# Designing a nanobody against eIF2B subunit alpha

Our target is translation initiation factor eIF2B subunit alpha from Caenorhabditis elegans.

Target sequence: MVQESIISSFRGKLENDPSKSTSLATVETLLEVLDRSRATTVAEFQNELNQVVAALEKTDYSSTSIRSAADLFTRFTSLAPAALLDQEDFSQVLDLYRQRARSFIKNVRGSRAKISKCARLFFTHHMNILTHSYSKVVLETILDAHKSGYHLHVWVTESQPDASGKLVFEELKKNGVPTTLVLDSCVGYVMERIQAVLVGAEGVMETGGIINKIGTVNVCIIAKSRHVPVYVCAETIKFVREFPLNQADIPQEFKYRTSVIERNNLELEHPDVDYTAPEFLTLIITDVGAMKPEAVGEELIKMYI

Starting nanobody, numbered sequentially along the chain: QVQLQESGGGLVQAGGSLRLSCTTSGRTFSSYAFSWFRQAPGEEREFVGAISWSGGSTDYADSVKGRFTISRDNAKNTFYLQMNSLKTEDTAVYYCAADTRYYSGEFLDSTEYDYWGQGTQVTVSS

Predicted structure:
């Protein structure tokens, strides 16, 4: 079935690129649906999209991220209602949607470069940076600063249990960035030497807190206790309308990705992510600029209005 | 919500100096980054400069670098544009603008700002 092909494509995007967000994969998948669509009315097309989104939400990836991304995709692609009234052939309407969708996705793909450029404003020469887990946007940001002539020393946690920090360590060493790999339990030991913490996010909550790889909240608590700023690099497509107050409030789909379900080991308390409250974060550096955590709610309103 | 009010405009001779102020009202002055824009007759609004929430980062258009300085006083809910070595091409209506985000100069344009003052006229005579 076409839905099985689309779901397989969606899974492939995420499995082949561990740092790709559920949100980006969702919008790329919806573009494939739009490209193949032969709908003859707006209602027929919207039903086609709704069926695909419902199928994606049944996967073990975050349904919140899928819905949020799908809503943004639909809103951006259909911003020209007046153009719809001027069109008599619906294939011309679909072509307009395709053009707008490609522009939207191009902008989303360019977000990491915008984040890297914005982040340069907060680096100093000879800066010790601590990072936790693998984030492609954080890696690109560090490499951009290094190529721009900043003399950084990067401290990378191992990020157990998946050891993704070892991948970050190897990539930084290959590119000539002075790097030290540390145990996750050593964060408190090394924090006195750190000038800034730089982390990514799986999701940025409306309250300005983040969901990210397990261990992130520990890093941020220790950083706050030592008055070390915590900068989060995150694309705005990762912003979600959720209000967790504690670790129990994390939506279940964020806690476990496909691999957790395939391991059949859910009775063990081994979550893949944790929640870091906004009070432990300094700035969120995004493709639309840097902002204080408490400003995320206002930015979300702009995105949906 | 933030409301912005510019002041300090007027007539000045070329080579002179002028200091503009933008006073804000509203709840969260410290949560906003601020920018100055200007608009000469018949032209589009032009970015002049910006300042971050803390005052730690500033950015300026190339046409004003070294002559203009932006600063802020969070205790007075005011930010400033000090204009030195003024030229006749600096003649414009100057606007202050606010946003919860801070942009580098490459991403700053007037369409990204939700909150604007009414503007103050600066006229530089030869």
């Amino acid at each position: 079935m076409v839905q099985e092909s689309i779901i397989s494509s969606f899974r492939g995007k995420l499995e082949n690129d561990p740092s790709k967000s559920t949100s980006l994969a969702t919008v790329e998948t919806l573009l494939e649906v739009l490209d193949r669509s032969r709908a003859t009315t707006v209602a027929e097309f919207q039903n086609e999209l709704n069926q695909v989104v419902a199928a994606l939400e049944k996967t073990d990836y975050s349904s919140t991220s899928i819905r949020s991304a799908a809503d943004l995709f639909t809103r951006f692609t259909s911003l020209a209602p007046a153009a719809l009234l001027d069109q008599e052939d619906f294939s011309q309407v679909l072509d307009l949607y395709r053009q707008r969708a490609r522009s939207f996705i191009k902008n989303v793909r360019g977000s990491r470069a915008k984040i890297s450029k914005c982040a340069r404003l907060f680096f100093t020469h000879h800066m010790n940076i601590l990072t936790h887990s693998y984030s492609k946007v954080v890696l690109e940001t560090i490499l951009d600063a290094h190529k721009s002539g900043y003399h950084l020393h990067v401290w990378v946690t191992e990020s157990q249990p998946d050891a993704s920090g070892k991948l970050v360590f190897e990539e930084l060493k290959k590119n000539g960035v002075p790097t030290t790999l540390v145990l996750d339990s050593c964060v408190g030991y090394v924090m006195e030497r750190i000038q800034a913490v730089l982390v990514g996010a799986e999701g940025v909550m409306e309250t300005g807190g983040i969901i990210n790889k397990i261990g992130t909240v520990n890093v941020c608590i220790i950083a706050k206790s030592r008055h070390v700023p915590v900068y989060v690099c995150a694309e705005t497509i990762k912003f979600v309308r959720e209000f967790p107050l504690n670790q129990a409030d994390i939506p279940q789909e964020f806690k476990y990705r496909t691999s957790v379900i395939e391991r059949n080991n859910l009775e063990l308390e081994h979550p893949d992510v944790d929640y870091t409250a906004p009070e432990f974060l300094t700035l969120i550096i995004t493709d639309v600029g840097a902002m204080k955590p408490e400003a995320v709610g206002e930015e979300l309103i702009k995105m949906y209005i | 919500q933030v409301q912005l009010q510019e002041s300090g405009g007027g007539l000045v001779q070329a080579g002179g100096s002028l200091r503009l102020s933008c006073t804000t009202s509203g709840r969260t002055f410290s949560s906003y980054a601020f920018s100055w824009f200007r608009q000469a007759p018949g032209e589009e609004r032009e970015f002049v400069g910006a300042i971050s929430w803390s005052g730690g980062s500033t950015d300026y258009a190339d046409s004003v670098k070294g002559r203009f300085t932006i600063s802020r006083d969070n205790a007075k809910n005011t930010f400033y544009l000090q204009m030195n070595s003024l030229k006749t091409e600096d003649t414009a209506v100057y606007y202050c603008a606010a946003d919860t985000r801070y942009y580098s100069g490459e991403f700053l344009d007037s369409t990204e700002y939700d909150y604007w003052g009414q503007g103050t006229q600066v006229t530089v005579s030869s």

Every structure and binding effect we discuss is inferred by computation rather than measured.

## Step 1: Phe107Trp

We begin in the binder's CDR3 loop, where Phe107Trp leaves the predicted interface as poor as before. Tryptophan offers a larger aromatic surface, but neither version settles reliably on the target. The starting design remains our best so far, the incumbent.

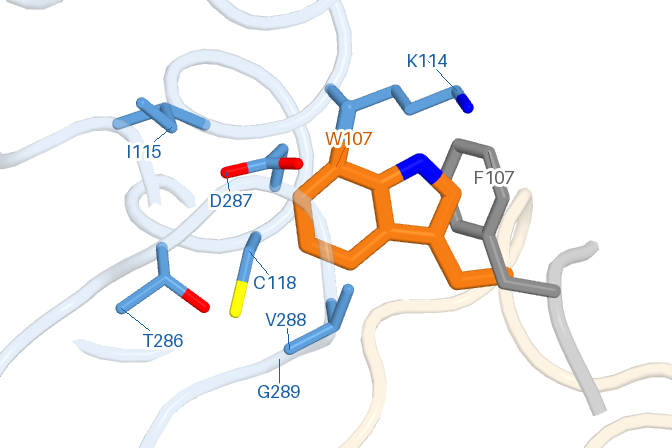
Phe107Trp, with the old side chain in gray, the new one in orange, and target residues including Lys114, Cys118 and Val288 in blue. Here and below, any dashes link polar atoms that lie close in one sampled model; some don't hold up in repeat predictions, and the text doesn't count them.

## Step 2: Arg27Phe, Ser110Glu, Thr111Asp

With Arg27Phe in CDR1 and Ser110Glu and Thr111Asp in CDR3, the binder is predicted to do as poorly as the incumbent. These mutations make it more negative, yet it still finds no convincing way to dock, so we leave them behind.

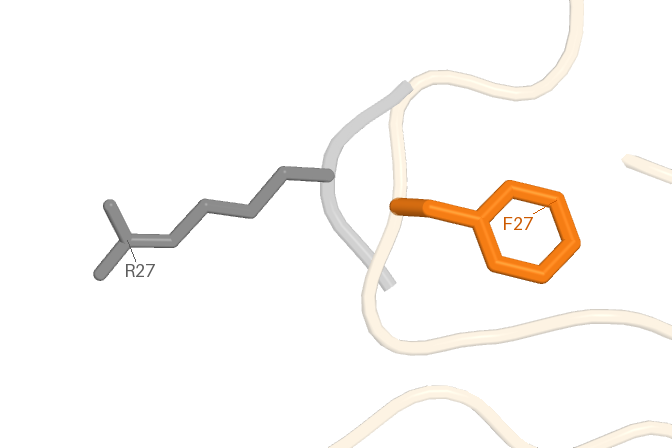
Arg27Phe, with the old binder laid onto the new pose and no target residue close enough to draw.

## Step 3: Thr100Ile

It would seem that Thr100Ile, in CDR3, leaves predicted affinity where it was. A small polar side chain becomes hydrophobic, but we have no dependable contacts to interpret for either. The incumbent stays.

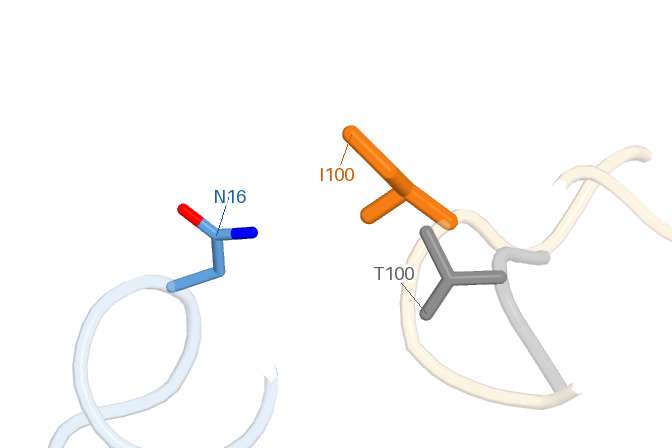
Thr100Ile and target Asn16, with the old binder laid onto the new pose.

## Step 4: Tyr102Phe, Ser104Pro, Phe107Trp

For this binder, the CDR3 trio Tyr102Phe, Ser104Pro and Phe107Trp greatly helps predicted binding. We now have a well-defined complex. The binder's Phe102 rests against target Leu121 and Phe122, and its backbone hydrogen-bonds to that of target Ala290. Along a target helix, Lys117 and Cys118 meet the binder's Pro104, while Lys114 and Lys117 meet its Trp107.

Why might this work? Removing tyrosine's hydroxyl could suit a hydrophobic patch, and proline could stiffen the loop. We can't divide the credit, although Trp107 alone was not enough. All three enter the new incumbent.

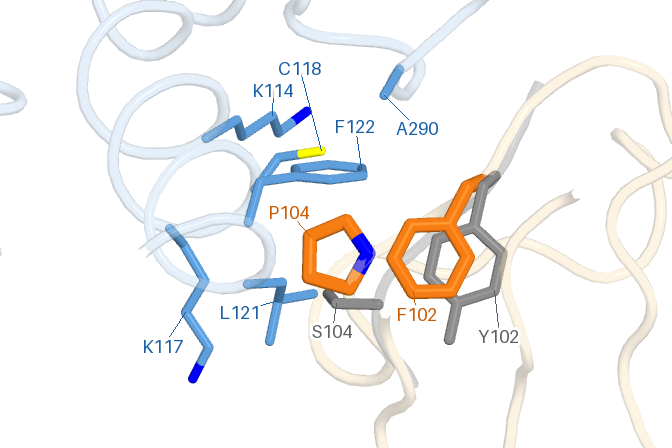
Tyr102Phe and Ser104Pro beside target Lys117, Cys118, Leu121, Phe122 and Ala290.

## Step 5: Phe102Tyr, Pro104Thr, Trp107Phe

After Phe102Tyr, Pro104Thr and Trp107Phe, the modelled interface is plausibly far less stable. The defined pose disappears, along with the helix packing and the bond to target Ala290. Notice that this is simply the starting binder with threonine at 104. We keep the incumbent.

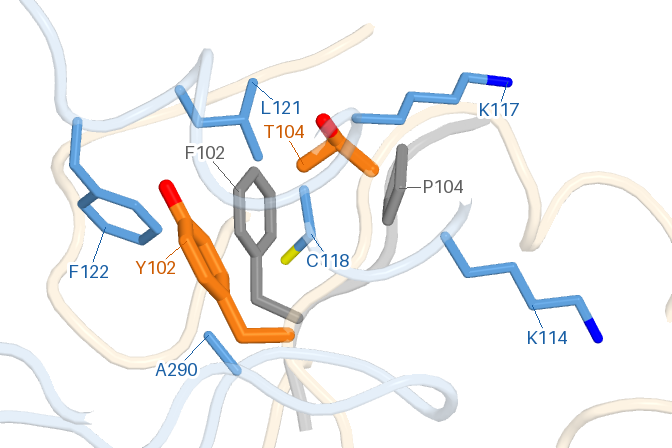
Phe102Tyr and Pro104Thr beside target Lys117, Cys118, Leu121 and Phe122.

## Step 6: Phe102Tyr, Pro104Val, Trp107Phe

With Phe102Tyr, Pro104Val and Trp107Phe in place, the binder is predicted to fall far below the incumbent. Again the docking becomes uncertain. Valine is nonpolar and roughly proline's size, so hydrophobicity at 104 seems insufficient when the original aromatics return. The incumbent stands.

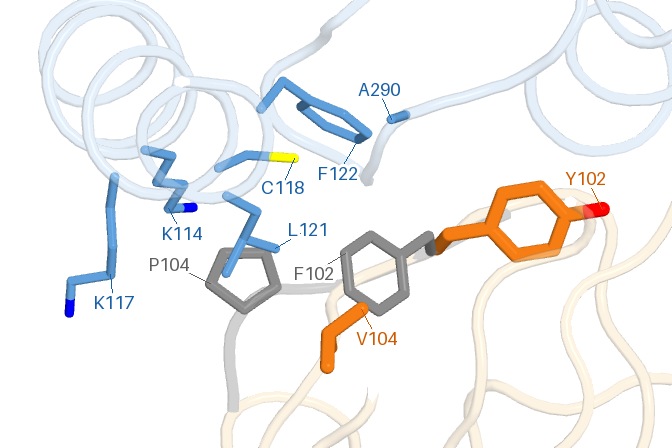
Phe102Tyr and Pro104Val beside target Cys118, Leu121, Phe122 and Ala290.

## Step 7: Arg27Phe, Ser31Asp, Gly56Asp, Pro104Ser, Trp107Phe

Together, Arg27Phe and Ser31Asp in CDR1, Gly56Asp in CDR2, and Pro104Ser and Trp107Phe in CDR3 seem to leave predicted affinity higher. Binder positions 27 and 56 make no lasting contact before or after, and Asp31 only grazes target Lys292. Ser104 gives up proline's packing and just brushes target Leu121, while Phe107 still meets target Lys114 and Lys117. The binder's Arg101 even loses its packing against target Glu299.

These contacts don't explain the gain, but all five mutations go forward. Of the step 4 trio only Phe102 survives, which suggests that it matters most for the pose.

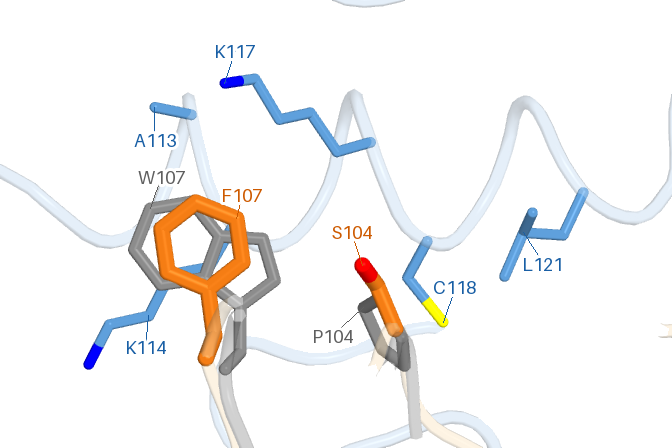
Trp107Phe and Pro104Ser beside target Lys114, Lys117, Cys118 and Leu121.

## Step 8: Ser104Pro, Gly105Ala

For this binder, Ser104Pro with Gly105Ala probably hinders predicted binding. Proline sits against target Cys118 and Leu121, more snugly than serine, and position 105 stays out of contact. However, target Lys117 loses both its salt bridge to the binder's Glu106 and its contact with the binder's Phe107. Perhaps the loop needs glycine's backbone freedom. Neither mutation is kept.

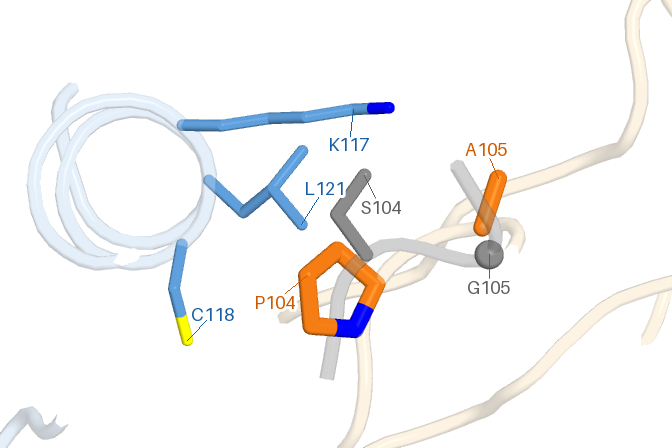
Ser104Pro and Gly105Ala beside target Lys117, Cys118 and Leu121.

## Step 9: Tyr113Phe

The modelled interface after Tyr113Phe is plausibly as stable as before. Neither ring at this CDR3 position steadily touches the target, so the hydroxyl seems dispensable. Elsewhere, the binder's Phe107 shifts from target Lys117 to the target loop of Asp287, Val288 and Gly289, while the binder's Tyr103 leaves Val288. Those changes may cancel, and the incumbent remains.

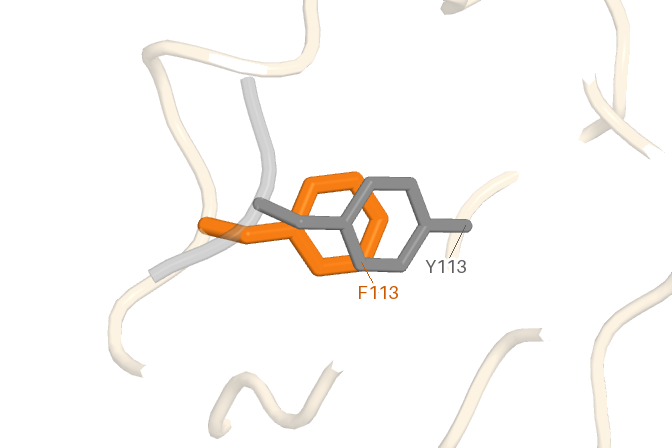
Tyr113Phe, with no target residue close enough to draw.

## Step 10: Ser35Thr, Ser104Pro

With Ser35Thr in CDR1 and Ser104Pro in CDR3, the binder is predicted to roughly match the incumbent. Position 35 stays off the target. Proline again gains target Cys118 and Leu121, and the binder's Glu106 again loses its salt bridge, perhaps an even trade. That casts some suspicion on Ala105 in step 8. We carry neither mutation forward.

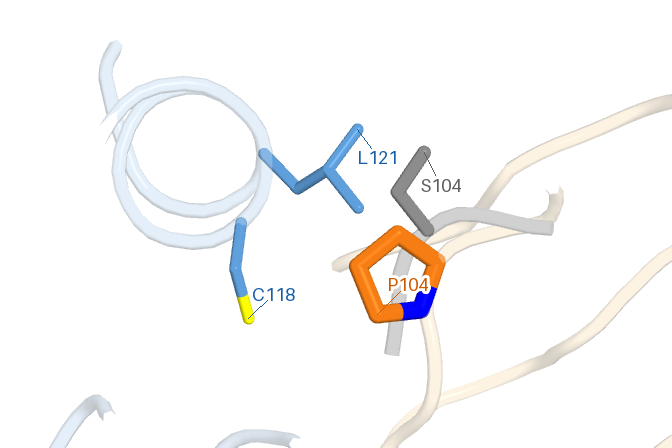
Ser104Pro beside target Cys118 and Leu121.

## Step 11: Phe34Met, Thr100Arg, Ser104Pro

It would seem that Phe34Met, Thr100Arg and Ser104Pro leave predicted affinity higher. Where the binder's Thr100 only skimmed target Ala290, Arg100 lies against target Ala295 and forms a salt bridge with target Glu298. A long, positive side chain plausibly suits this acidic helix.

Meanwhile, Pro104 replaces serine's light touch with packing against target Lys117, Cys118 and Leu121, and the binder's Arg101 gains packing with target Val288 and Glu299. Position 34, in CDR1, has no steady contact either way. Arg100 is an attractive explanation, but it isn't tested alone. All three join the incumbent.

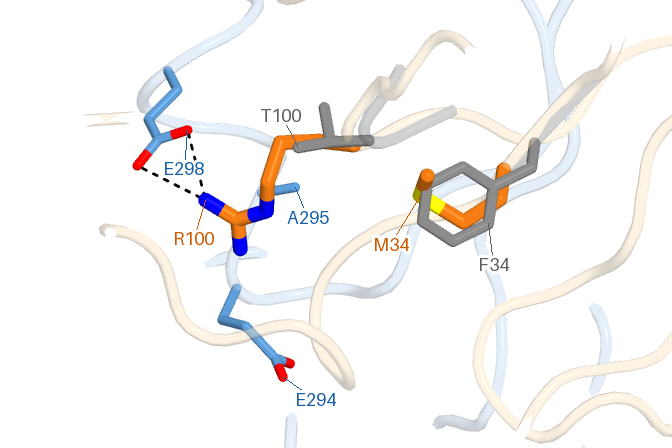
Thr100Arg and Phe34Met, with target Glu294, Ala295 and Glu298.

## Step 12: Arg101Tyr

For this binder, Arg101Tyr severely hinders predicted binding. Look at what this CDR3 arginine does on the target: it hydrogen-bonds to the Val288 backbone, lies against Val288, Met291 and Glu299, and pairs its charge with Glu299, despite positive Lys302 nearby.

Tyrosine touches target Met291 and Ala295 and hydrogen-bonds to Glu299, but loses the salt bridge and the backbone bond. The binder also loses Trp53's contact with target Phe122 and Asp114's salt bridge to target Lys302. Arginine's charge and reach may therefore help seat the wider interface, and we keep it.

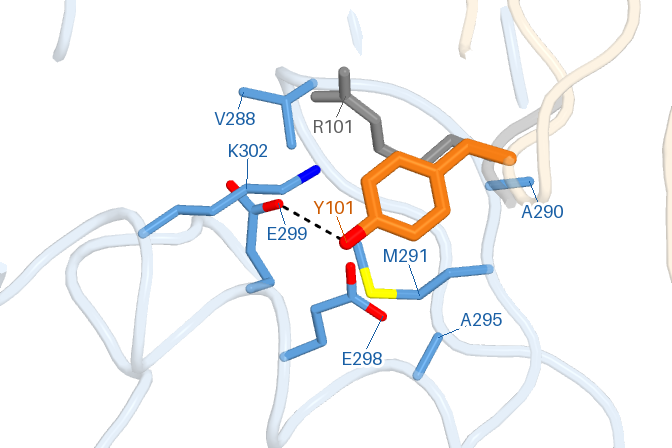
Arg101Tyr among target Val288, Met291, Ala295, Glu299 and Lys302.

## Step 13: Asp56Tyr, Phe107Trp

After Asp56Tyr and Phe107Trp, the modelled interface is plausibly about as stable as before. Tyr56 reaches target Phe122, which aspartate did not. Trp107 keeps phenylalanine's contact with target Lys114 and adds Cys118 and the loop from Asp287 to Gly289. The binder's Asp31 also gains a salt bridge to target Lys292. So more contact need not mean a better design, and the incumbent stays.

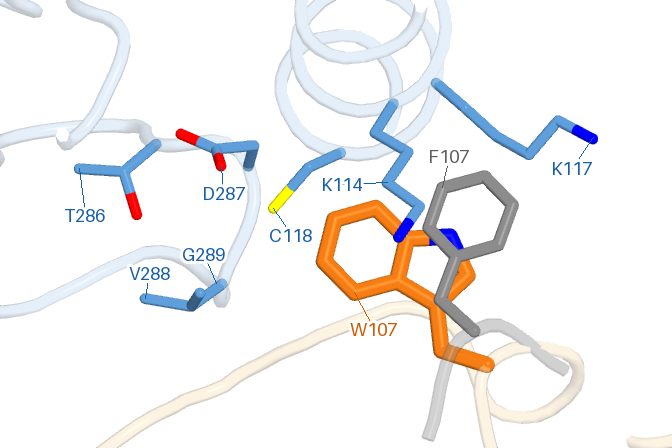
Phe107Trp among target Lys114, Cys118, Asp287, Val288 and Gly289.

## Step 14: Ser54Tyr

With Ser54Tyr in CDR2, the binder appears to match the incumbent in predicted binding. Serine had no steady partner, whereas tyrosine hydrogen-bonds to target Lys292, which also pairs with the binder's Asp31. The binder's Tyr103 gains target Lys114 and Cys118 as its Phe107 loses Lys114. The new polar bonds may only repay the cost of displacing water. We keep serine.

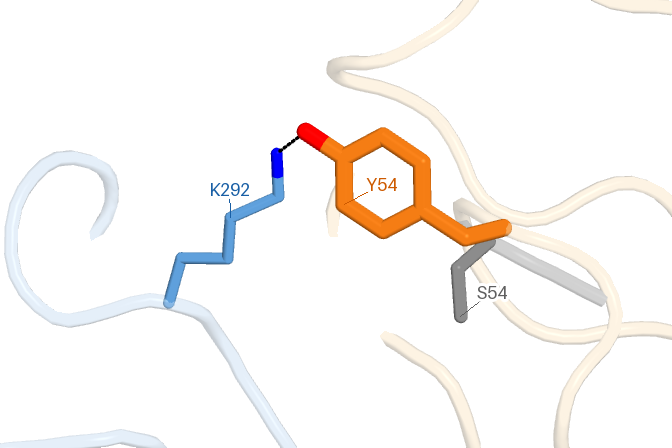
Ser54Tyr beside target Lys292.

## Step 15: Ser35His, Phe107Trp

Ser35His and Phe107Trp seem to leave predicted affinity lower. Position 35 still makes no lasting contact, and Trp107 merely grazes target Lys114, where phenylalanine packed. The binder's Arg101 loses its bond to the backbone of target Val288, and its Pro104 leaves target Leu121. Since tryptophan was tolerated in step 13, the bulkier histidine may be disturbing CDR3, though we can't separate the two. Neither is kept.

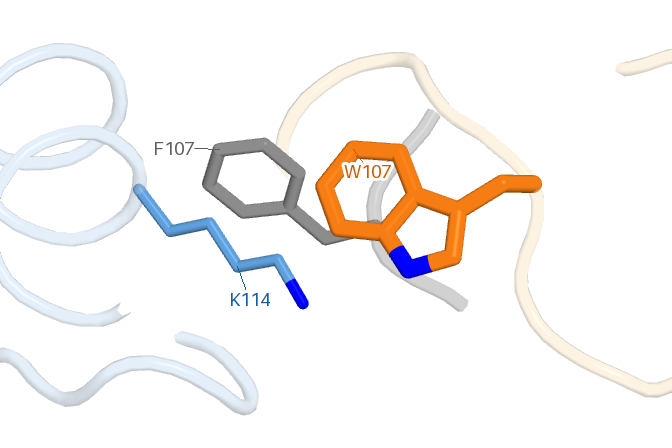
Phe107Trp beside target Lys114, with the old binder laid onto the new pose.

## What this target wants

Our best design is the incumbent from step 11, predicted to bind far better than the start. It carries Arg27Phe, Ser31Asp, Phe34Met, Gly56Asp, Thr100Arg, Tyr102Phe and Ser104Pro.

Final sequence: QVQLQESGGGLVQAGGSLRLSCTTSGFTFSDYAMSWFRQAPGEEREFVGAISWSGDSTDYADSVKGRFTISRDNAKNTFYLQMNSLKTEDTAVYYCAADRRFYPGEFLDSTEYDYWGQGTQVTVSS

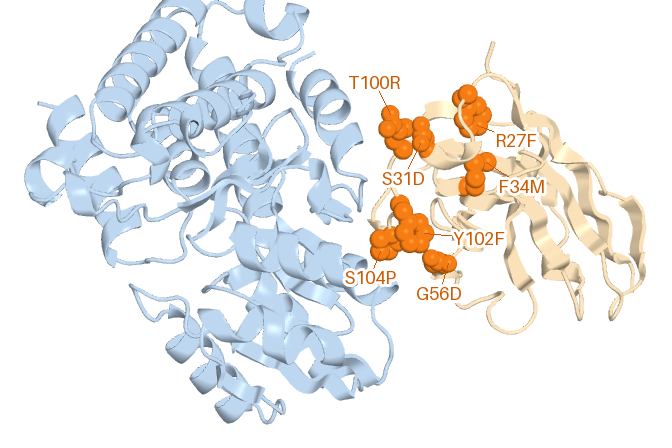
The final complex, with the target in pale blue, the binder in pale orange and side chains that differ from the start as orange spheres.

The predictions favor an interface led by CDR3. At binder position 102 they favor phenylalanine against target Leu121 and Phe122, with its backbone bonded to target Ala290. They strongly prefer arginine to tyrosine at 101, facing target Glu299, and probably welcome another arginine at 100, facing target Glu298.

Around that core, the binder's Trp53 covers hydrophobic target residues including Phe122 and Leu283, while its acidic Glu106 and Asp114 pair with target Lys117 and Lys302. Proline fits at 104 without being essential, and phenylalanine suffices at 107.

The predictions argue against returning to the starting CDR3 and, more tentatively, against alanine at 105 or histidine at 35. Extra aromatic bulk at 54, 56 or 107 brings the final design no predicted gain.